# Minibinder mutants against a DUF1572 domain-containing protein

The target was a DUF1572 domain-containing protein, and the site was a mostly helical surface of mixed nonpolar, polar and charged residues. All structures and binding effects here were computed rather than measured, and may be mistaken.

Target sequence: MDIGKGYLECAIQNFKAMQKQGDQTLSQLSYEQISWKPHEEANSIAIIIKHLHGNMRSRWTDFLTTDGEKLERNRDGEFEGGYASKAEALIAWKVGWEYVFQALQLLTPQDLLKVVHIRGEAHSVMQAIERQIVHYSSHIGQVIYVGKLLKEKEWECLSIPKKQPNRYLQK

Starting minibinder, 82 residues: MKLSEKEVAEKFKELAKKLRKKAREGDEEAVFRIFDEIEEILEDNPEYYKKFAVRLNKKGELVAVVEQGPEIVAYLDEEDEN

Here is the predicted structure of the unmutated complex.
Amino acid sequence: MDIGKGYLECAIQNFKAMQKQGDQTLSQLSYEQISWKPHEEANSIAIIIKHLHGNMRSRWTDFLTTDGEKLERNRDGEFEGGYASKAEALIAWKVGWEYVFQALQLLTPQDLLKVVHIRGEAHSVMQAIERQIVHYSSHIGQVIYVGKLLKEKEWECLSIPKKQPNRYLQK
Amino acid sequence: MKLSEKEVAEKFKELAKKLRKKAREGDEEAVFRIFDEIEEILEDNPEYYKKFAVRLNKKGELVAVVEQGPEIVAYLDEEDEN
Repeated sequence: MDIGKGYLECAIQNFKAMQKQGDQTLSQLSYEQISWKPHEEANSIAIIIKHLHGNMRSRWTDFLTTDGEKLERNRDGEFEGGYASKAEALIAWKVGWEYVFQALQLLTPQDLLKVVHIRGEAHSVMQAIERQIVHYSSHIGQVIYVGKLLKEKEWECLSIPKKQPNRYLQK
Repeated sequence: MKLSEKEVAEKFKELAKKLRKKAREGDEEAVFRIFDEIEEILEDNPEYYKKFAVRLNKKGELVAVVEQGPEIVAYLDEEDEN
């Protein structure tokens, strides 16, 4: 096994691990919980999903042949609103990952040093992959952290109205 | 399991319809299972990674598509919108 093949296998495994951690977190949360914001300026889990889907579509569609920032991308809209249901958020989540894996499955070791562009900035394929590993890992960490916080708040908030989530009792 | 191109196309068409239905019903476990099935088909039939996909259209609706290079050249399930 050459180092390039080993790198691609490792990268794919890292992305699959991120998806699995997110799947496991999301399966435990209600629609209301994924829509909850820690405060007005913070992203809900649903907003993180919307951002990830838009990013994944933009970076990974036609990965080797087009800029990683597509002209039709509405980045500001990725941080607004939400989803009409948890099922719709889950679909966007899974479709986002399909963009990632479809692109990675088509790569060969010989592609790793080819040049791609993200907003006009040159990256090797390997650099572009690493950029997205770092970016998505950060968001997965946010999803897990908010999910764990909500599980404790929900335990503590069995009697608290949903519209007042920040009034959890100290325990 | 290896499938012909026609069989993969029919599978994606059926799975996209089922996925839209289960999403409307709020059946989250079915949504996960259907995506697992899509991934299995592609893993077992890797020659189709570049051709068949499940995507969200501009309205946010799930569709099964045929892609050629960077372009969507057909929508597998638009003919069954009834």

## 1. Phenylalanine 32 to lysine

Binder Phe32, in helix 2, lay against target Asp23 and Leu90. Lysine here was predicted to destabilize the complex relative to the start. No reliable pose emerged, but a flexible, charged chain probably replaced the ring's packing poorly.

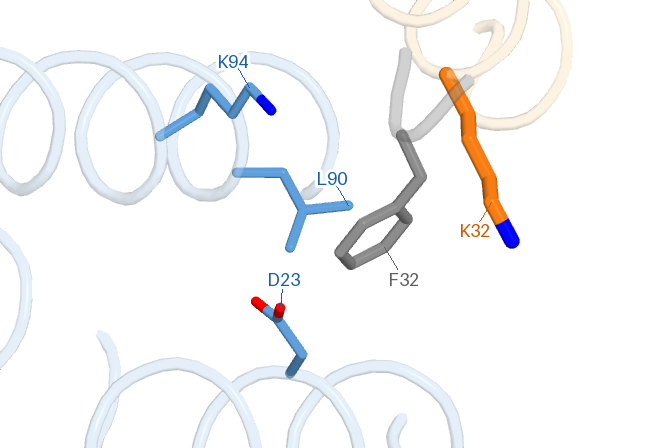
Phenylalanine 32 (gray) to lysine (orange), with target Asp23, Leu90 and Lys94 (blue). These views use one predicted model apiece and draw its polar contacts as dashes; the text follows the consensus of the predictions, so the two can differ.

## 2. Glutamate 28 to glutamine, lysine 50 to valine

In helix 2, binder Glu28 touched target Leu90 and formed a salt bridge with Lys86; in helix 3, binder Lys50 met target Leu106. The pair of mutations was predicted to be harmful, and the pose was uncertain. Removing the bridge's negative charge or shortening the reach toward Leu106 could each have been responsible.

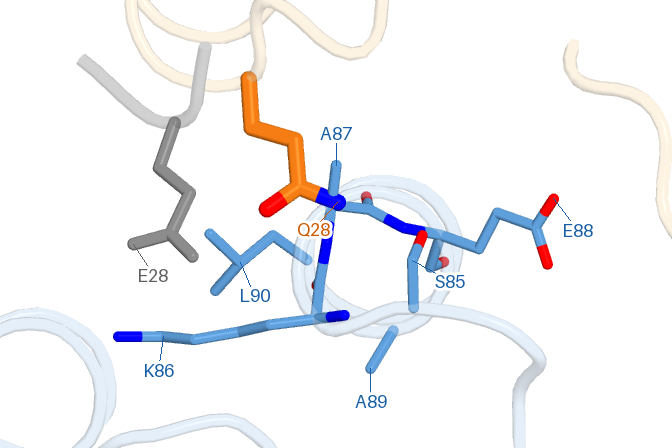
Glutamate 28 to glutamine, overlaid on the earlier pose, with target Lys86, Ala87 and Leu90.

## 3. Glutamate 39 to tryptophan, alanine 53 to serine

Binder Glu39 (helix 2) grazed target Gln19 and Lys94, and binder Ala53 (strand 1) grazed target Gln102. This mutant was predicted to destabilize the complex and could not be placed reliably. Added bulk or lost charge may have mattered, but such light contacts explained little.

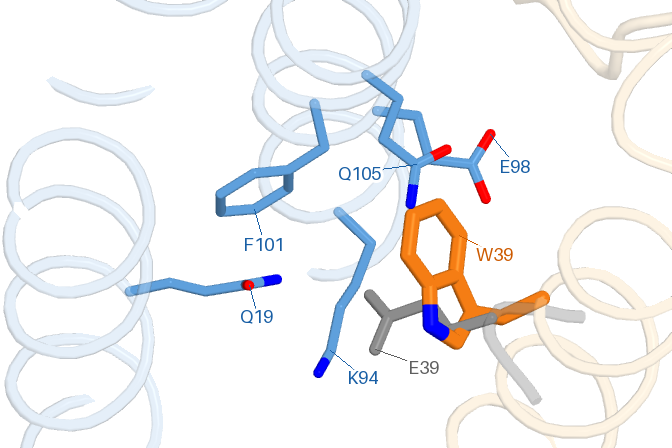
Glutamate 39 to tryptophan, with target Gln19, Lys94 and Glu98.

## 4. Glycine 69 to asparagine

Binder Gly69, in strand 2, only just reached target Asp62. Asparagine was predicted to stabilize the complex greatly, and this mutant replaced the start as the best design so far. Asn69 had no lasting target contact, while binder Gln68 gained a hydrogen bond to target Gln102 and binder Pro70 left Asp62. Replacing a flexible glycine may have steadied the strand, though the contacts did not explain so large an effect.

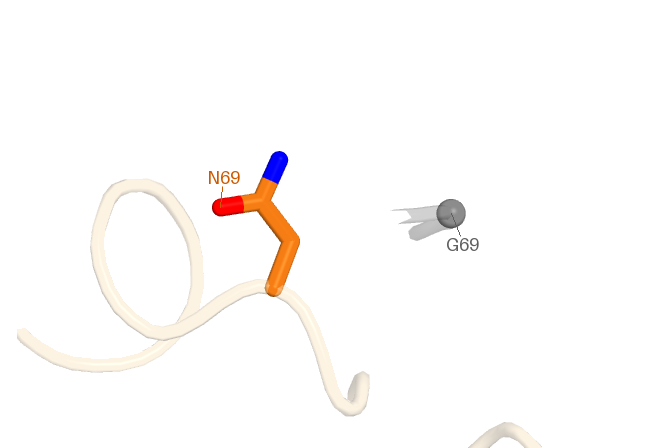
Glycine 69 to asparagine, with the old binder overlaid on the new pose.

## 5. Leucine 42 to serine, leucine 56 to tyrosine

Binder Leu42 (helix 2) had no consistent target partner, whereas Leu56 (strand 1) rested on target Ala92. Against the Asn69 design, these mutations were predicted to be harmful. Ser42 brushed target Gln105, and Tyr56 lay against target Val95, Glu98 and Tyr99. Salt bridges formed to target Lys16 and Lys94, but binder Arg55 left Tyr99, and both it and binder Gln68 lost hydrogen bonds to target Gln102. The larger ring may have displaced the strand, although serine could also have contributed.

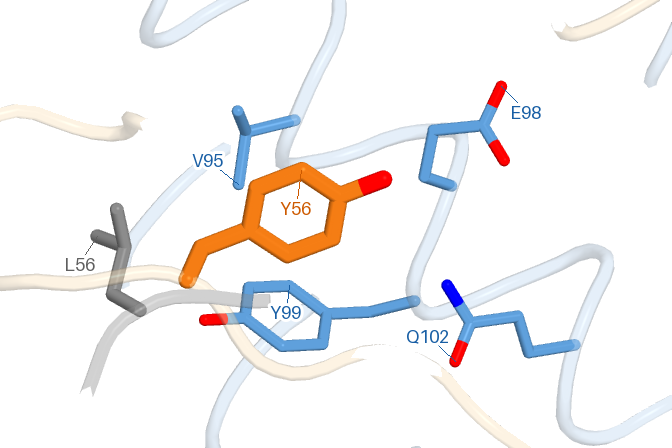
Leucine 56 to tyrosine, with the old binder overlaid on the new pose and target Val95, Glu98, Tyr99 and Gln102.

## 6. Leucine 19 to methionine, phenylalanine 32 to threonine

Binder Leu19 (helix 1) lightly touched target Ile91, and binder Phe32 covered target Asp23 and Leu90. Together the mutations were predicted to destabilize the complex. Met19 settled against Ile91, but Thr32 only skimmed target Leu90 and Lys94. Losing the broad ring plausibly outweighed the packing gained elsewhere.

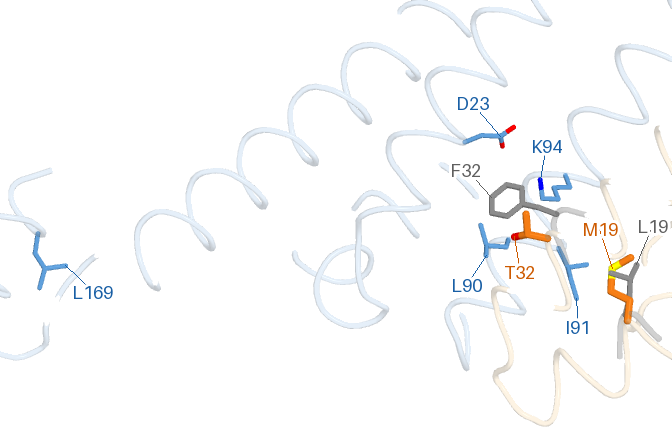
Phenylalanine 32 to threonine and leucine 19 to methionine, with target Asp23, Leu90, Ile91 and Lys94.

## 7. Glutamate 29 to arginine, phenylalanine 35 to tyrosine

In binder helix 2, Glu29 made no persistent target contact, while Phe35 sat against target Ile91, Lys94 and Val95. The mutant was predicted to be very harmful and gave no trustworthy pose. Tyrosine's hydroxyl may have suited this largely nonpolar patch poorly, but this mutant did not separate the two mutations.

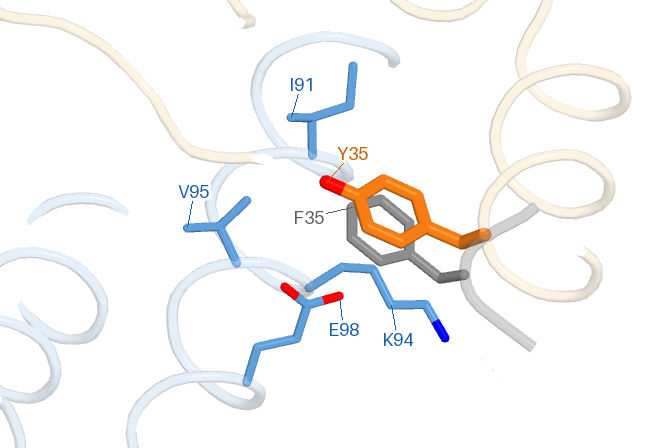
Phenylalanine 35 to tyrosine, with target Ile91, Lys94, Val95 and Glu98.

## 8. Glutamine 68 to tyrosine

Binder Gln68, in strand 2, was hydrogen-bonded to target Gln102. Tyrosine was predicted to destabilize the complex. Its ring leaned on Gln102 without that bond, apparently a poor exchange beside a polar amide.

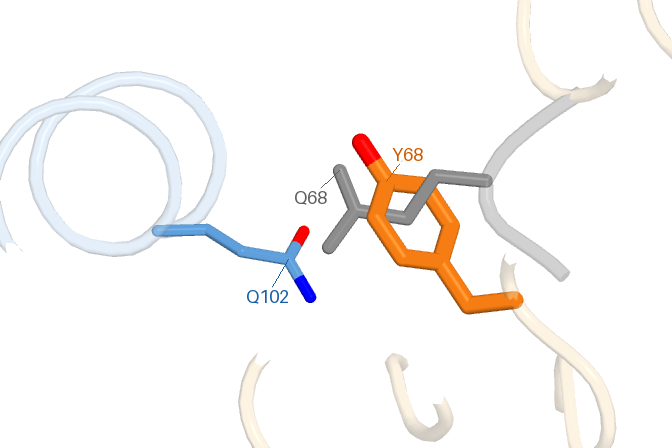
Glutamine 68 to tyrosine, with target Gln102.

## 9. Valine 31 to isoleucine, leucine 62 to proline

Binder Val31 (helix 2) scarcely reached target Leu90 and Ile91, and binder Leu62 (strand 2) rested on Ile91. A large stabilization of the complex was predicted, so both mutations joined Asn69 in the best design so far. Ile31 packed against target Ala87 and Ile91, and Pro62 kept the Ile91 contact. Binder Glu39 gained a salt bridge to target Lys16, and binder Tyr49 and Leu56 gained packing against target Gln102 and Val95 respectively, although binder Gln68 lost its hydrogen bond. Isoleucine's extra carbon may have filled a gap, and proline may have stiffened the backbone; neither was tested alone.

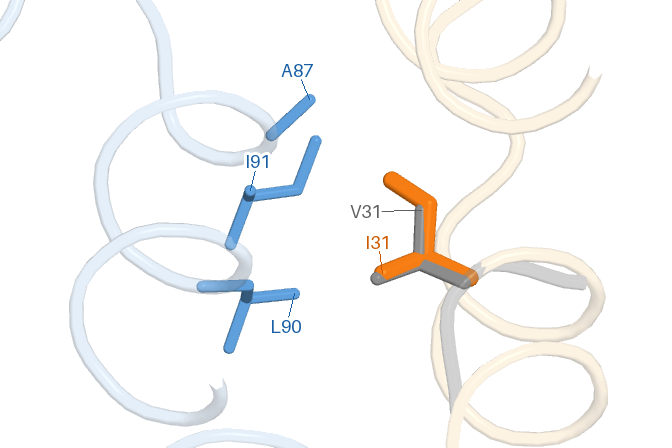
Valine 31 to isoleucine, with target Ala87, Leu90 and Ile91.

## 10. Phenylalanine 32 to arginine

Binder Phe32 now spanned target Asp23, Ser27, Leu90 and Lys94. Arginine was predicted to destabilize the complex severely. It kept only a faint contact with Ser27 and formed no salt bridge with Asp23. As with lysine and threonine, the likely cost was the loss of a flat, nonpolar face.

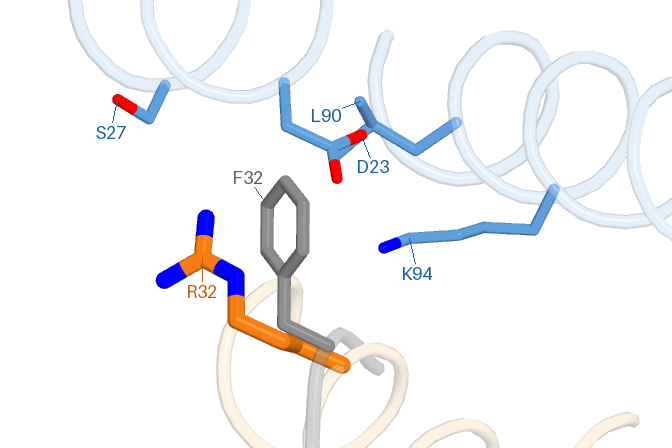
Phenylalanine 32 to arginine, with target Asp23, Ser27, Leu90 and Lys94.

## 11. Isoleucine 38 to arginine, proline 70 to lysine

Binder Ile38 (helix 2) brushed target Glu98, and binder Pro70, in a loop, again lay against target Asp62. Changing both was predicted to be harmful. Arg38 formed a salt bridge with Glu98, while Lys70 hardly reached Asp62. Binder Phe52 and Arg55 lost their hydrogen bonds to target Gln102, Arg55 left target Tyr99, and binder Glu61 approached the like-charged target Glu88. These costs probably exceeded any benefit from new charge pairing.

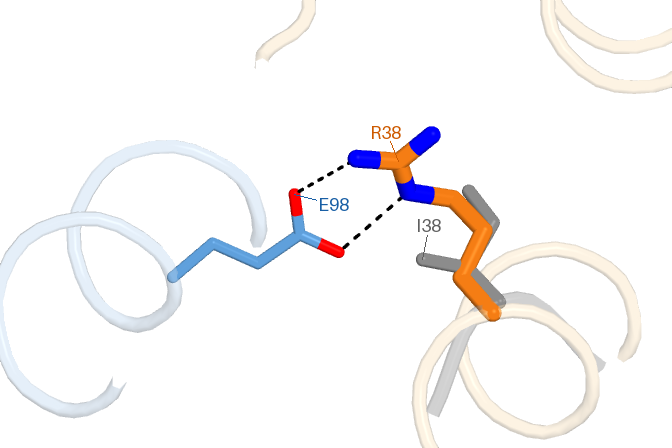
Isoleucine 38 to arginine, with target Glu98.

## 12. Phenylalanine 35 to tyrosine

Binder Phe35 nestled among target Ile91, Lys94, Val95 and Glu98. Tyrosine alone was predicted to be very harmful. It retained only Lys94, and binder Leu56 lost contact with target His53. The hydroxyl probably lacked room or was costly to bury, which could also account for mutant 7.

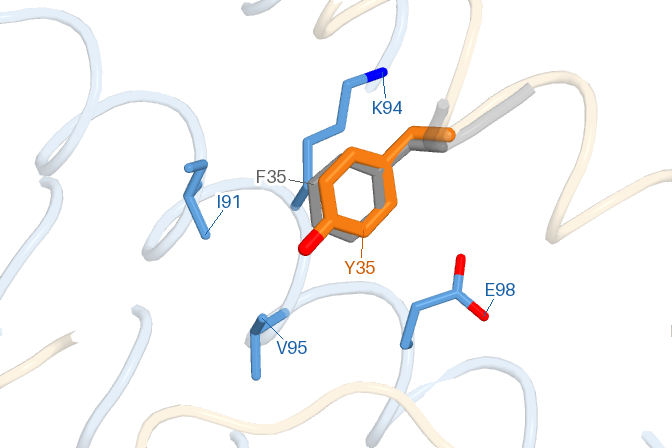
Phenylalanine 35 to tyrosine, with target Ile91, Lys94, Val95 and Glu98.

## 13. Leucine 56 to tryptophan

Binder Leu56 fitted against target His53, Ala92 and Val95. With tryptophan, the complex was predicted to be strongly destabilized. Trp56 met target Ile91 instead, binder Arg55 left target Tyr99, and binder Tyr49 lost its backbone hydrogen bond to target Gln102. Like tyrosine in mutant 5, the ring seemed too large for leucine's niche.

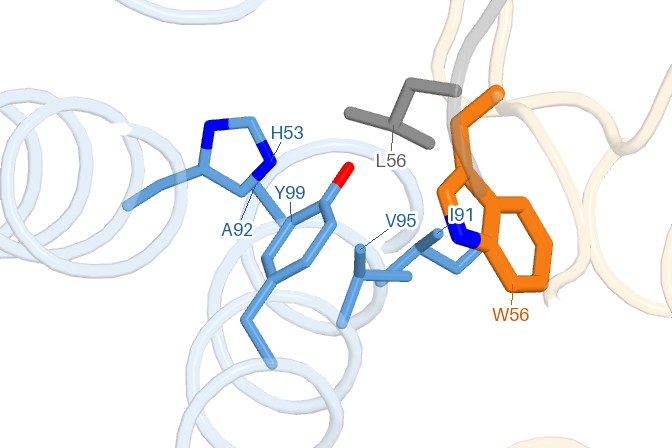
Leucine 56 to tryptophan, with target His53, Ile91, Ala92, Val95 and Tyr99.

## 14. Glutamate 71 to lysine

Binder Glu71, in a loop, made glancing contact with target Asp62. Reversing its charge was predicted to be harmless but of no clear benefit, and the mutation was not kept. Lys71 found no regular partner, suggesting that charge mattered little at this edge.

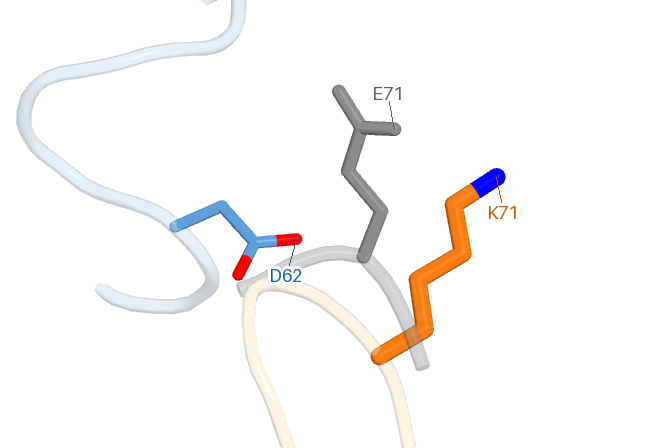
Glutamate 71 to lysine, with target Asp62.

## 15. Phenylalanine 35 to tyrosine, lysine 50 to phenylalanine

Binder Phe35 contacted target Ile91, Lys94, Val95 and Glu98, and binder Lys50 touched target Leu106. The combination was predicted to destabilize the complex greatly, leaving no dependable pose. Tyrosine 35 had been enough for a large predicted loss in mutant 12, so the effect of Phe50 remained unknown.

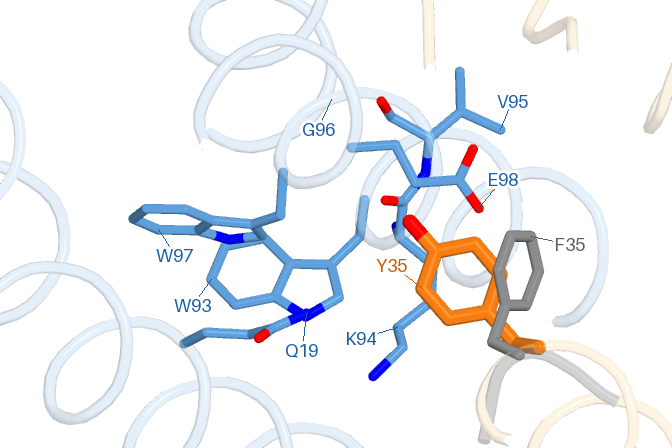
Phenylalanine 35 to tyrosine, overlaid on the earlier pose, with target Lys94, Val95 and Glu98.

## The best design and the target's preferences

Mutant 9 was the best overall, predicted to form a far more stable complex than the start. It carried valine 31 to isoleucine, leucine 62 to proline and glycine 69 to asparagine.

Final sequence: MKLSEKEVAEKFKELAKKLRKKAREGDEEAIFRIFDEIEEILEDNPEYYKKFAVRLNKKGEPVAVVEQNPEIVAYLDEEDEN

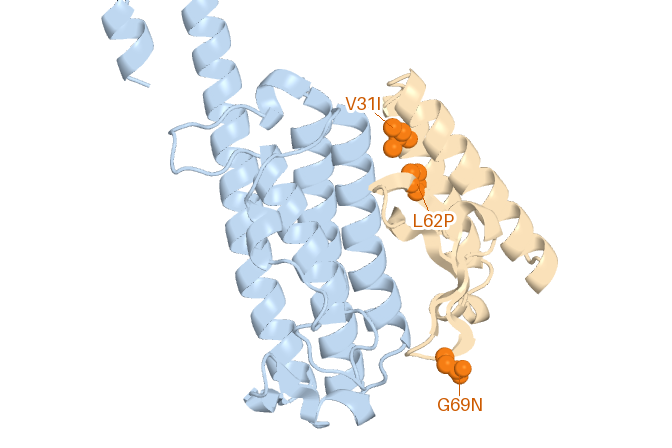
The final complex, with the target pale blue, the binder pale orange and side chains that differ from the start as orange spheres.

The predictions favored a closely fitted nonpolar face against the target helix bearing Ala87, Leu90, Ile91 and Val95. On the binder, that meant phenylalanine at 32 and 35, leucine at 56, and Ile31 together with Pro62. Asparagine was preferred to glycine at 69, apparently for an indirect reason. Around this core, acidic binder Glu28 and Glu39 paired with target Lys86 and Lys16, while binder Tyr49, Phe52 and Arg55 hydrogen-bonded to target Gln102.

The predictions disfavored charged or small polar side chains at binder position 32, a hydroxyl on the ring at 35, bulky aromatics at 56, and extra salt bridges gained at the expense of the contacts with target Tyr99 and Gln102.